Target, the CRISPR type IE-associated protein CasB/Cse2 from Bacillota: MTKQKKVSVSEVTRKILIKLSKQKDTSSGKALLARLRQSIGKPISETVVIWSVLFKDLPEEFLGRNGQPSNEEQAILTTLQLYALHQQSQSHSVLINREDKYQNIGYSLKQLRQGEDTTAIDRRFNVMITASSFEELVYHLRHLISLLKTKSPETKVDYAKLSEDLYWFLRDYQERVRLSWAREYYKRNVKGEKDAAK

Starting nanobody, numbered sequentially: EVQLVESGGGTVQPGGSLRLSCEVSGTDFSEVALGWDRQAPGKQRELVATISRGGRTDYADSVKGRFAISRDKDKNTVYLEMNNLKPEDTAVYYCDVDYQDPVTGDEYISWGQGTQVTVSS

Computed backbone of the complex, before any changes:
């Protein structure tokens, strides 16, 4: 009987994100982030240069087979693309980078629930988490991250945790991911702030 | 403890068929991904087929159209139907389970001892 612990998608993604963040203001780093943004929505075949640079050090167990990307590869690439989109034109790092505490995307997106009427933003969030495919989920998530960038520019995202959640979505655990994101997004404020209105 | 017991291997002639079975215990069968790998003598272990938690299947190019993975949640059993067998299919076949430890959240792959499939004239 053989048993092997798998390498964590979030740990691998965090290492890549740290590398990108450290070089984000260099000419080579800016070029790489621009290539990531330009690859959004294109077939995997058009991302070959990105694969050769970013993914050459991926654990072998993450590599796809038969010319198809693995769930790990799709989750990581998508996450890096979204990070690159979010980081563009921001003077500060948009990364939450805490190894001892993970915050899912719902935690960050609830910053869009500012103001008296959250009906419109809640509808957009609900459309995203009820997506029936990975492509549909990412389409709506990309839009919400763009809103976060413009409406709440100081809000950071734990992209390592996002990559893990996208990986589990691809593994057919959509219900668990949906619940966990919604739980954080709709979480009531800390007792005291909301309860003071009672 | 997760346990896997493969069965159904044997010797067949080229063009023949076999059905492999693997009974899985020690984990929630409805919440796991399952697969079959194989290893021929002197070769690296290769993925043959997978079935996700949601039932989506995927196959190595070398077996597409000939092999079919399925599962029976009531029997905690995953199957590999192998048709039109060729000499190059000769290998030890392992079933595997990809599961998450409910306490730690860590992801694991576990394998059984394997079952021999031999395709010879």
């Amino acid at each position: 009987m053989t048993k092997q612990k798998k390498v964590s998608v979030s740990e691998v993604t965090r290492k890549i994100l740290i590398k990108l963040s450290k070089q984000k203001d260099t000419s080579s780093g800016k070029a790489l982030l621009a290539r990531l943004r330009q690859s959004i929505g294109k077939p995997i075949s058009e991302t070959v240069v990105i694969w050769s640079v970013l993914f050459k050090d991926l654990p072998e167990e993450f590599l796809g087979r038969n010319g198809q990307p693995s769930n790990e590869e799709q989750a990581i690439l998508t996450t890096l693309q979204l990070y690159a989109l979010h980081q563009q034109s921001q003077s500060h790092s948009v990364l939450i980078n805490r190894e001892d505490k993970y915050q899912n995307i719902g935690y960050s997106l609830k910053q869009l629930r500012q103001g008296e009427d959250t009906t419109a933003i809640d509808r957009r969030f609900n459309v995203m988490i009820t997506a029936s495919s990975f492509e549909e989920l990412v389409y709506h998530l990309r839009h919400l991250i763009s809103l976060l960038k413009t409406k709440s520019p100081e809000t950071k995202v734990d992209y390592a945790k996002l990559s893990e959640d996208l990986y589990w979505f691809l593994r057919d655990y959509q219900e668990r991911v949906r619940l966990s994101w919604a739980r954080e997004y709709y979480k009531r404020n800390v007792k005291g702030e909301k309860d003071a209105a009672k | 403890e997760v346990q896997l017991v493969e069965s159904g291997g044997g010797t067949v002639q080229p063009g023949g068929s076999l059905r492999l079975s693997c009974e899985v215990s020690g984990t929630d069968f409805s919440e796991v991904a399952l697969g079959w790998d194989r290893q021929a003598p002197g070769k690296q272990r290769e993925l043959v087929a997978t079935i996700s938690r949601g039932g989506r299947t995927d196959y190595a190019d070398s077996v597409k159209g000939r092999f079919a993975i399925s599962r029976d949640k009531d029997k905690n059993t995953v199957y590999l139907e192998m048709n039109n067998l060729k000499p190059e299919d000769t290998a030890v076949y392992y079933c595997d389970v990809d599961y998450q430890d409910p306490v730690t959240g860590d992801e694991y792959i576990s394998w059984g001892q394997g079952t021999q499939v031999t395709v010879s004239s």

All structures and binding effects here were computed from a model of the interface, not measured.

## Mutant 1: Q100D

The binder's Gln100, in CDR3, lay against target Trp168 and hydrogen-bonded to Arg176. The predicted outcome of Q100D was a large loss of binding. No reliable pose emerged. Aspartate might seem a natural partner for arginine, but it is probably too short and polar to cover the tryptophan.

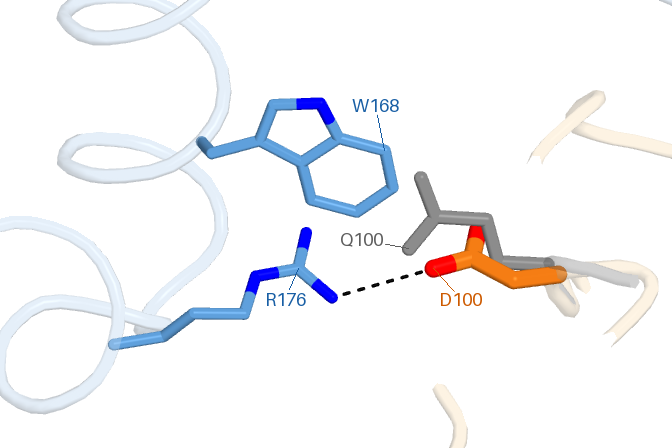
Q100D beside Trp168 and Arg176, with the old side chain gray, the new one orange and target residues blue. Here and below, any dashes link polar atoms that lie close in one sampled model; some don't hold up in repeat predictions, and the text doesn't count them.

## Mutant 2: R53G

Arg53 in CDR2 hydrogen-bonded to the target's Asp172 backbone, rested on Tyr173 and formed a salt bridge with Glu175. By the model's reckoning, R53G was a far weaker binder than the starting design. It could not be placed confidently, plausibly because glycine gave up all three side-chain interactions.

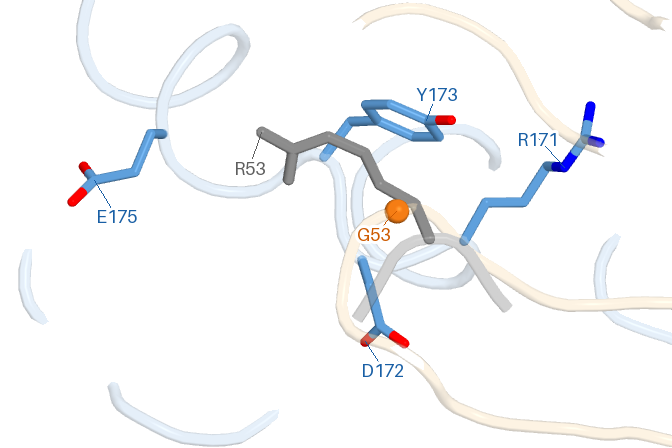
R53G with target Asp172, Tyr173 and Glu175.

## Mutant 3: R53N+D98E

Arg53 was replaced again, along with CDR3's Asp98, which formed salt bridges with target Lys6 and Arg171. The computed binding call was a large loss. Glu98 kept both bridges and added a hydrogen bond to Tyr167, while Asn53 retained only the Tyr173 contact. That points toward position 53, although neither mutation was tested alone.

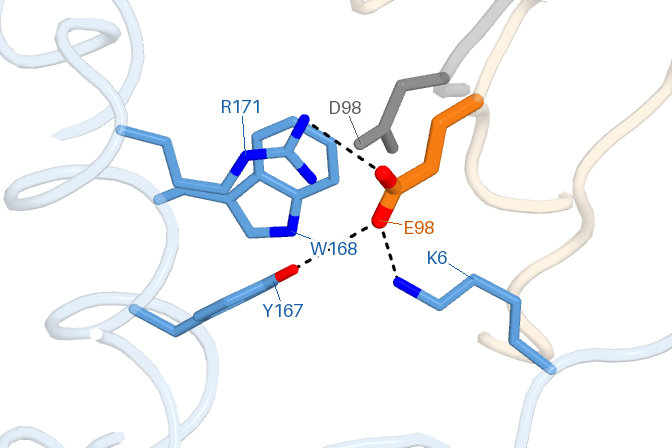
D98E near target Lys6, Tyr167 and Arg171, with the old binder laid onto the new pose.

## Mutant 4: D98H

This time only Asp98, the partner of target Lys6 and Arg171, was mutated. The predicted outcome was no real change in binding. His98 merely grazed Arg171, so the salt bridges seemed dispensable, perhaps because the binder's Glu107 paired with the same two residues in the starting design.

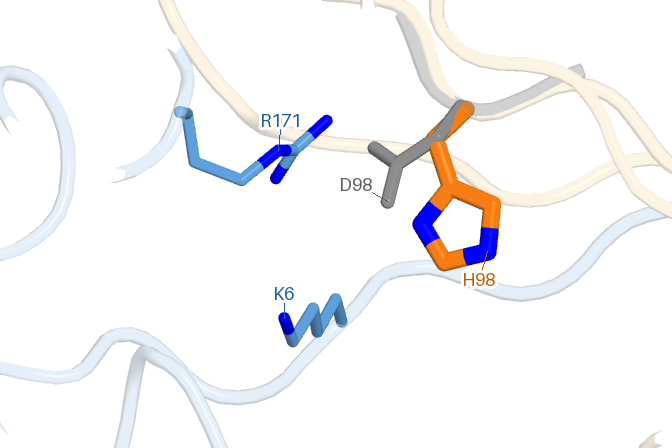
D98H with target Lys6 and Arg171.

## Mutant 5: D98G

D98G removed the same bridging side chain altogether. The model rated it a weaker binder than the starting design. Gly98 made no lasting target contact. Since histidine was tolerated, lost bulk or a floppier CDR3 is a likelier cause than lost charge.

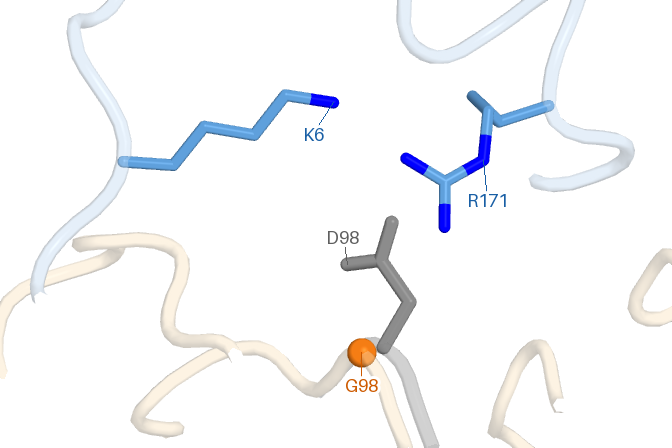
D98G with target Lys6 and Arg171.

## Mutant 6: G55A+Y108D

Gly55 in CDR2 brushed target Asp172, and Tyr108 in CDR3 packed against Lys3 and Lys5. The computed call for the pair was a large loss. There was no dependable pose. Aspartate may have lacked the surface to cover the lysines' hydrocarbon stems, but Ala55 could also have strained CDR2.

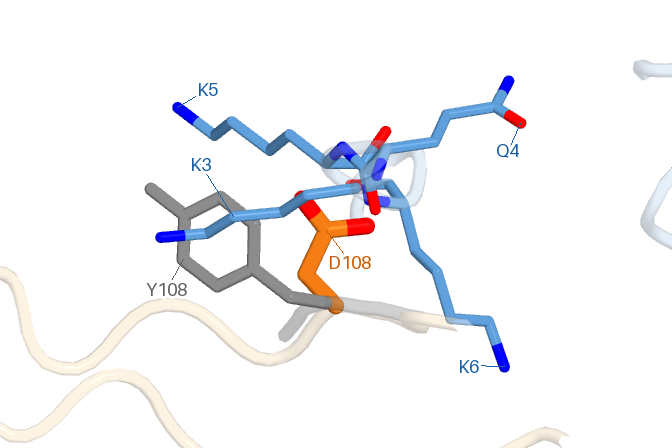
Y108D near target Lys3 and Lys5, with the mutant laid onto the earlier pose.

## Mutant 7: Y108R

Here Tyr108, the ring against target Lys3 and Lys5, was changed alone. The predicted outcome was a large loss of binding. Again the model found no convincing pose. Arginine removed the aromatic face and put a positive charge beside two lysines, and either could have hurt.

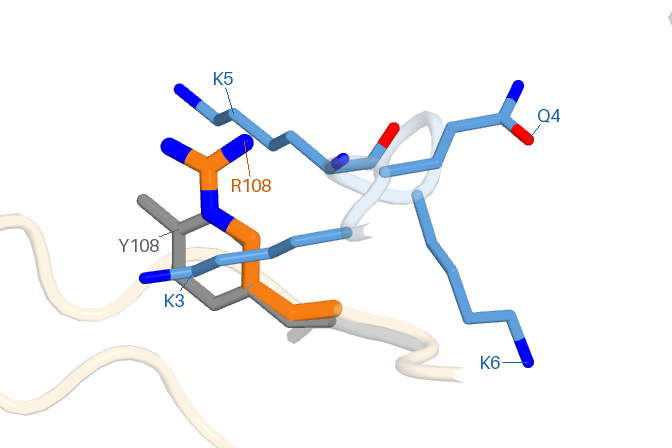
Y108R near target Lys3 and Lys5, with the mutant laid onto the earlier pose.

## Mutant 8: E31V

Glu31 in CDR1 hydrogen-bonded to target Tyr173 through its backbone. By the model's reckoning, E31V was a stronger binder, and it became the best design so far. Val31 kept that bond, and the neighbouring Val32 gained contact with Trp168. The effect was probably indirect, with the branched valine helping to settle CDR1.

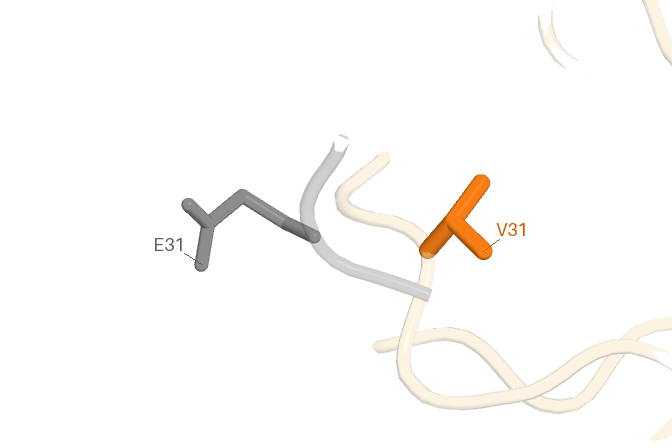
E31V, with the old binder laid onto the new pose and no target residue close enough to draw.

## Mutant 9: Y108W+S110G

On the E31V background, Tyr108 lay against target Lys3 and Lys5, while Ser110 in CDR3 skimmed Thr2 and Lys3. The computed call was a gain, and both mutations were carried forward. Trp108 covered Gln4 as well as both lysines, Gly110 made only light contacts, and the binder's Val2 reached target Met1. The larger ring is an appealing explanation, but its contribution was never separated from the glycine's.

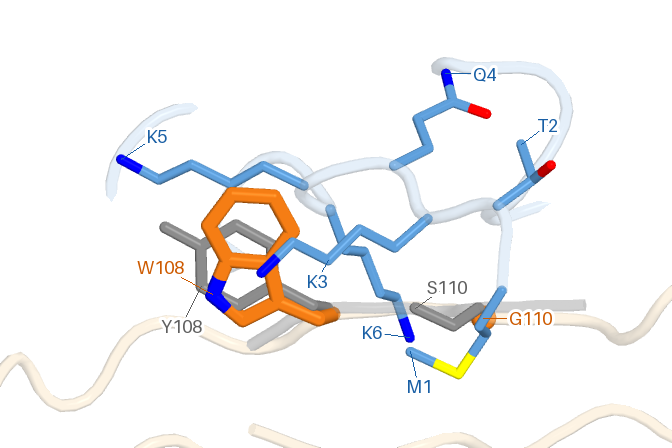
Y108W+S110G along target Met1 to Lys6.

## Mutant 10: Y99W

Tyr99 in CDR3 only brushed target Met1 and Lys3. The predicted outcome of Y99W was no real change in binding, and it was not kept. Trp99 packed against both residues, and the binder's Asp37 gained a salt bridge to Arg65. Why those additions brought no benefit is unclear.

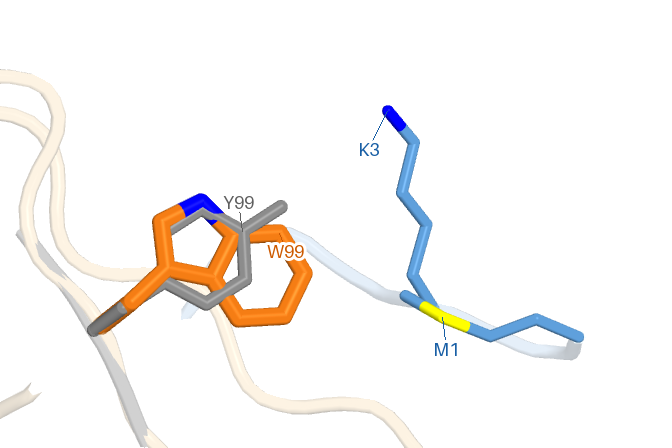
Y99W with target Met1 and Lys3.

## Mutant 11: V32I

Val32 in CDR1 nestled against target Trp168, Arg171 and Tyr173. The model judged V32I a weaker binder than the best design so far. Ile32 touched the same three residues and the Asp37 bridge to Arg65 appeared, but the binder's Glu107 came off Trp168. The extra carbon may have crowded a snug site.

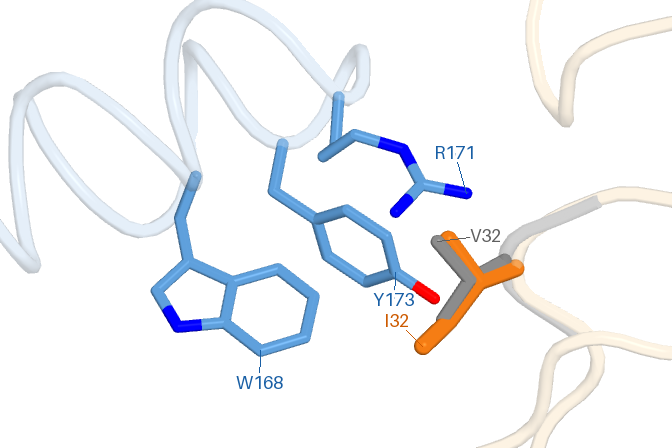
V32I with target Trp168, Arg171 and Tyr173.

## Mutant 12: S52R+Y59R

In CDR2, Ser52 hydrogen-bonded to target Asp172, while Tyr59 had no consistent contact. The computed call was a loss. Arg52 formed a salt bridge with Asp172 and bonded to the Leu170 backbone, and Arg59 stayed clear of the target. However, hydrogen bonds from binder Ser30 to Tyr173 and from Gly54 to Asp172 disappeared, suggesting that the long side chain displaced nearby loops.

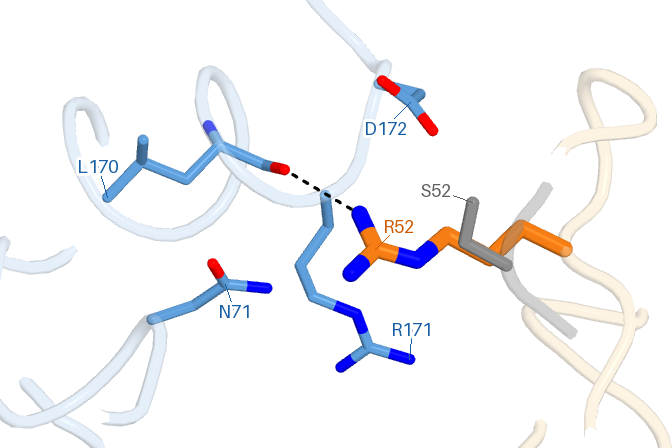
S52R with target Leu170, Arg171 and Asp172.

## Mutant 13: S52Y+D58N

Ser52, the partner of target Asp172, was mutated with CDR2's Asp58, which made no regular contact. The predicted outcome was a large loss of binding. Tyr52 leaned on Asp172, Asn58 remained unengaged and binder Ile109 gained contact with Lys6, but Ser30 again lost its bond to Tyr173. Bulk at 52 is the common suspect, though it was never tested alone.

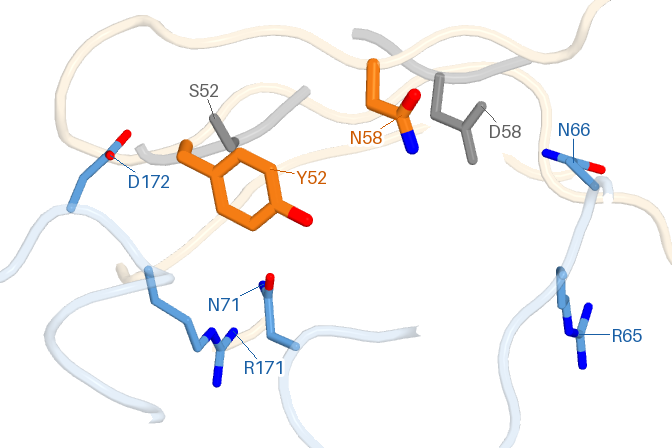
S52Y+D58N near target Arg65, Asn71 and Asp172.

## Mutant 14: Y59L

Binder Tyr59, which had no steady partner on the target, was now changed by itself. By the model's reckoning, Y59L bound about as well as the best design so far, and it was not kept. Leu59 also stayed off the target, as expected for a position outside the interface.

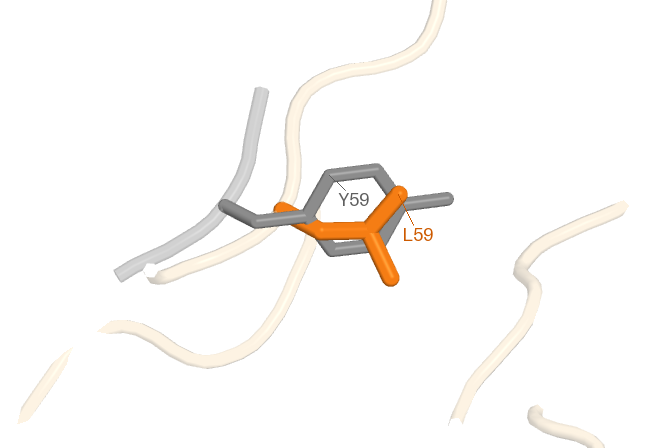
Y59L, with no target residue close enough to draw.

## Mutant 15: Y99G

Y99G removed the CDR3 ring that lightly touched target Met1 and Lys3. The computed call was a large loss. Gly99 had no stable contact, and binder Trp108 came away from Gln4 and Lys5, although Asp58 reached Arg65 and Ile109 reached Lys6. Since tryptophan was tolerated at 99, a ring there probably supports the shape of CDR3.

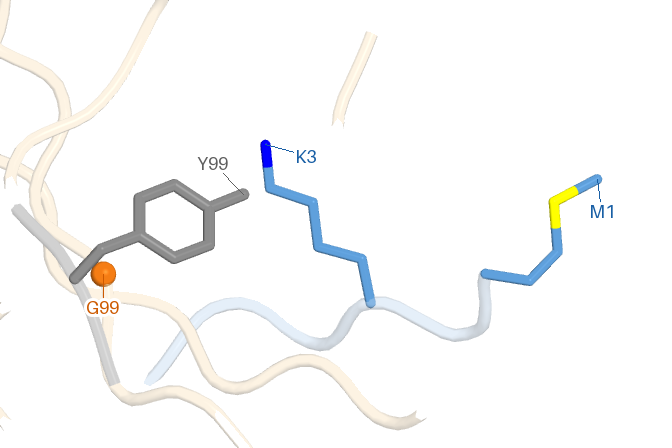
Y99G with target Met1 and Lys3.

## Mutant 16: Q100M

Gln100 still rested on target Trp168 and hydrogen-bonded to Arg176. The predicted outcome of Q100M was a gain in binding, and it was kept. Met100 packed against Trp168, Tyr173 and Arg176. Binder Ser30 added packing on Tyr173, Pro102's backbone bonded to Arg176 and Asp58 paired with Arg65, while Ser52 lost its bond to Asp172. Given the aspartate result, this aromatic patch seems to prefer a long, nonpolar side chain.

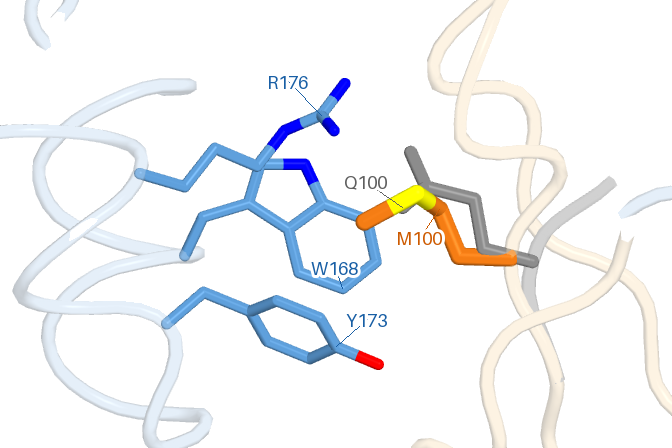
Q100M with target Trp168, Tyr173 and Arg176.

## What the target wants

The best design overall was E31V+Q100M+Y108W+S110G, with a confidently modelled interface and far stronger predicted binding than the start: EVQLVESGGGTVQPGGSLRLSCEVSGTDFSVVALGWDRQAPGKQRELVATISRGGRTDYADSVKGRFAISRDKDKNTVYLEMNNLKPEDTAVYYCDVDYMDPVTGDEWIGWGQGTQVTVSS

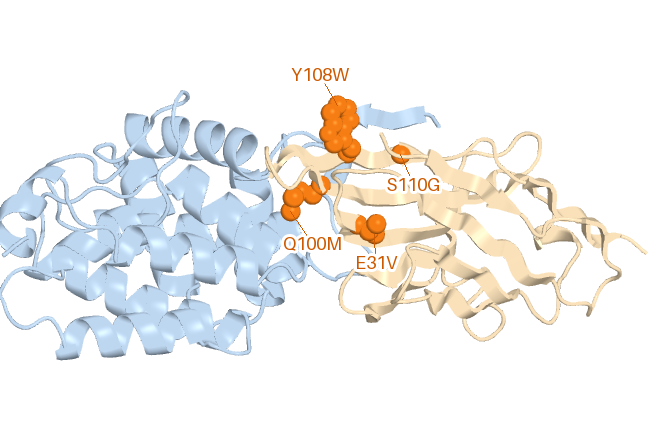
The final complex, with the target pale blue, the binder pale orange and the mutated side chains as orange spheres.

The predictions favor a binder that holds two patches. Along the target's N-terminal strand, binder Glu107, Ile109 and Trp111 pair backbone to backbone with Lys6, Gln4 and Thr2, while the acidic side chains at 106 and 107 meet Lys5, Lys6 and Arg171. Position 108 appears to need an aromatic ring over Lys3 and Lys5, with tryptophan favored in combination with Gly110. Position 99 seems to need a ring for support.

At the target's Trp168 to Arg176 patch, the predictions favor methionine at binder position 100, valine at 31 and 32, and arginine at 53 beside Asp172 and Tyr173. Position 52 is probably best left small.

They argue against glycine at 53, 98 or 99, aspartate at 100, charge at 108 and extra bulk at 32. Adding a salt bridge was no guarantee of better predicted binding, and close nonpolar packing that left neighbouring contacts in place looked the better bet.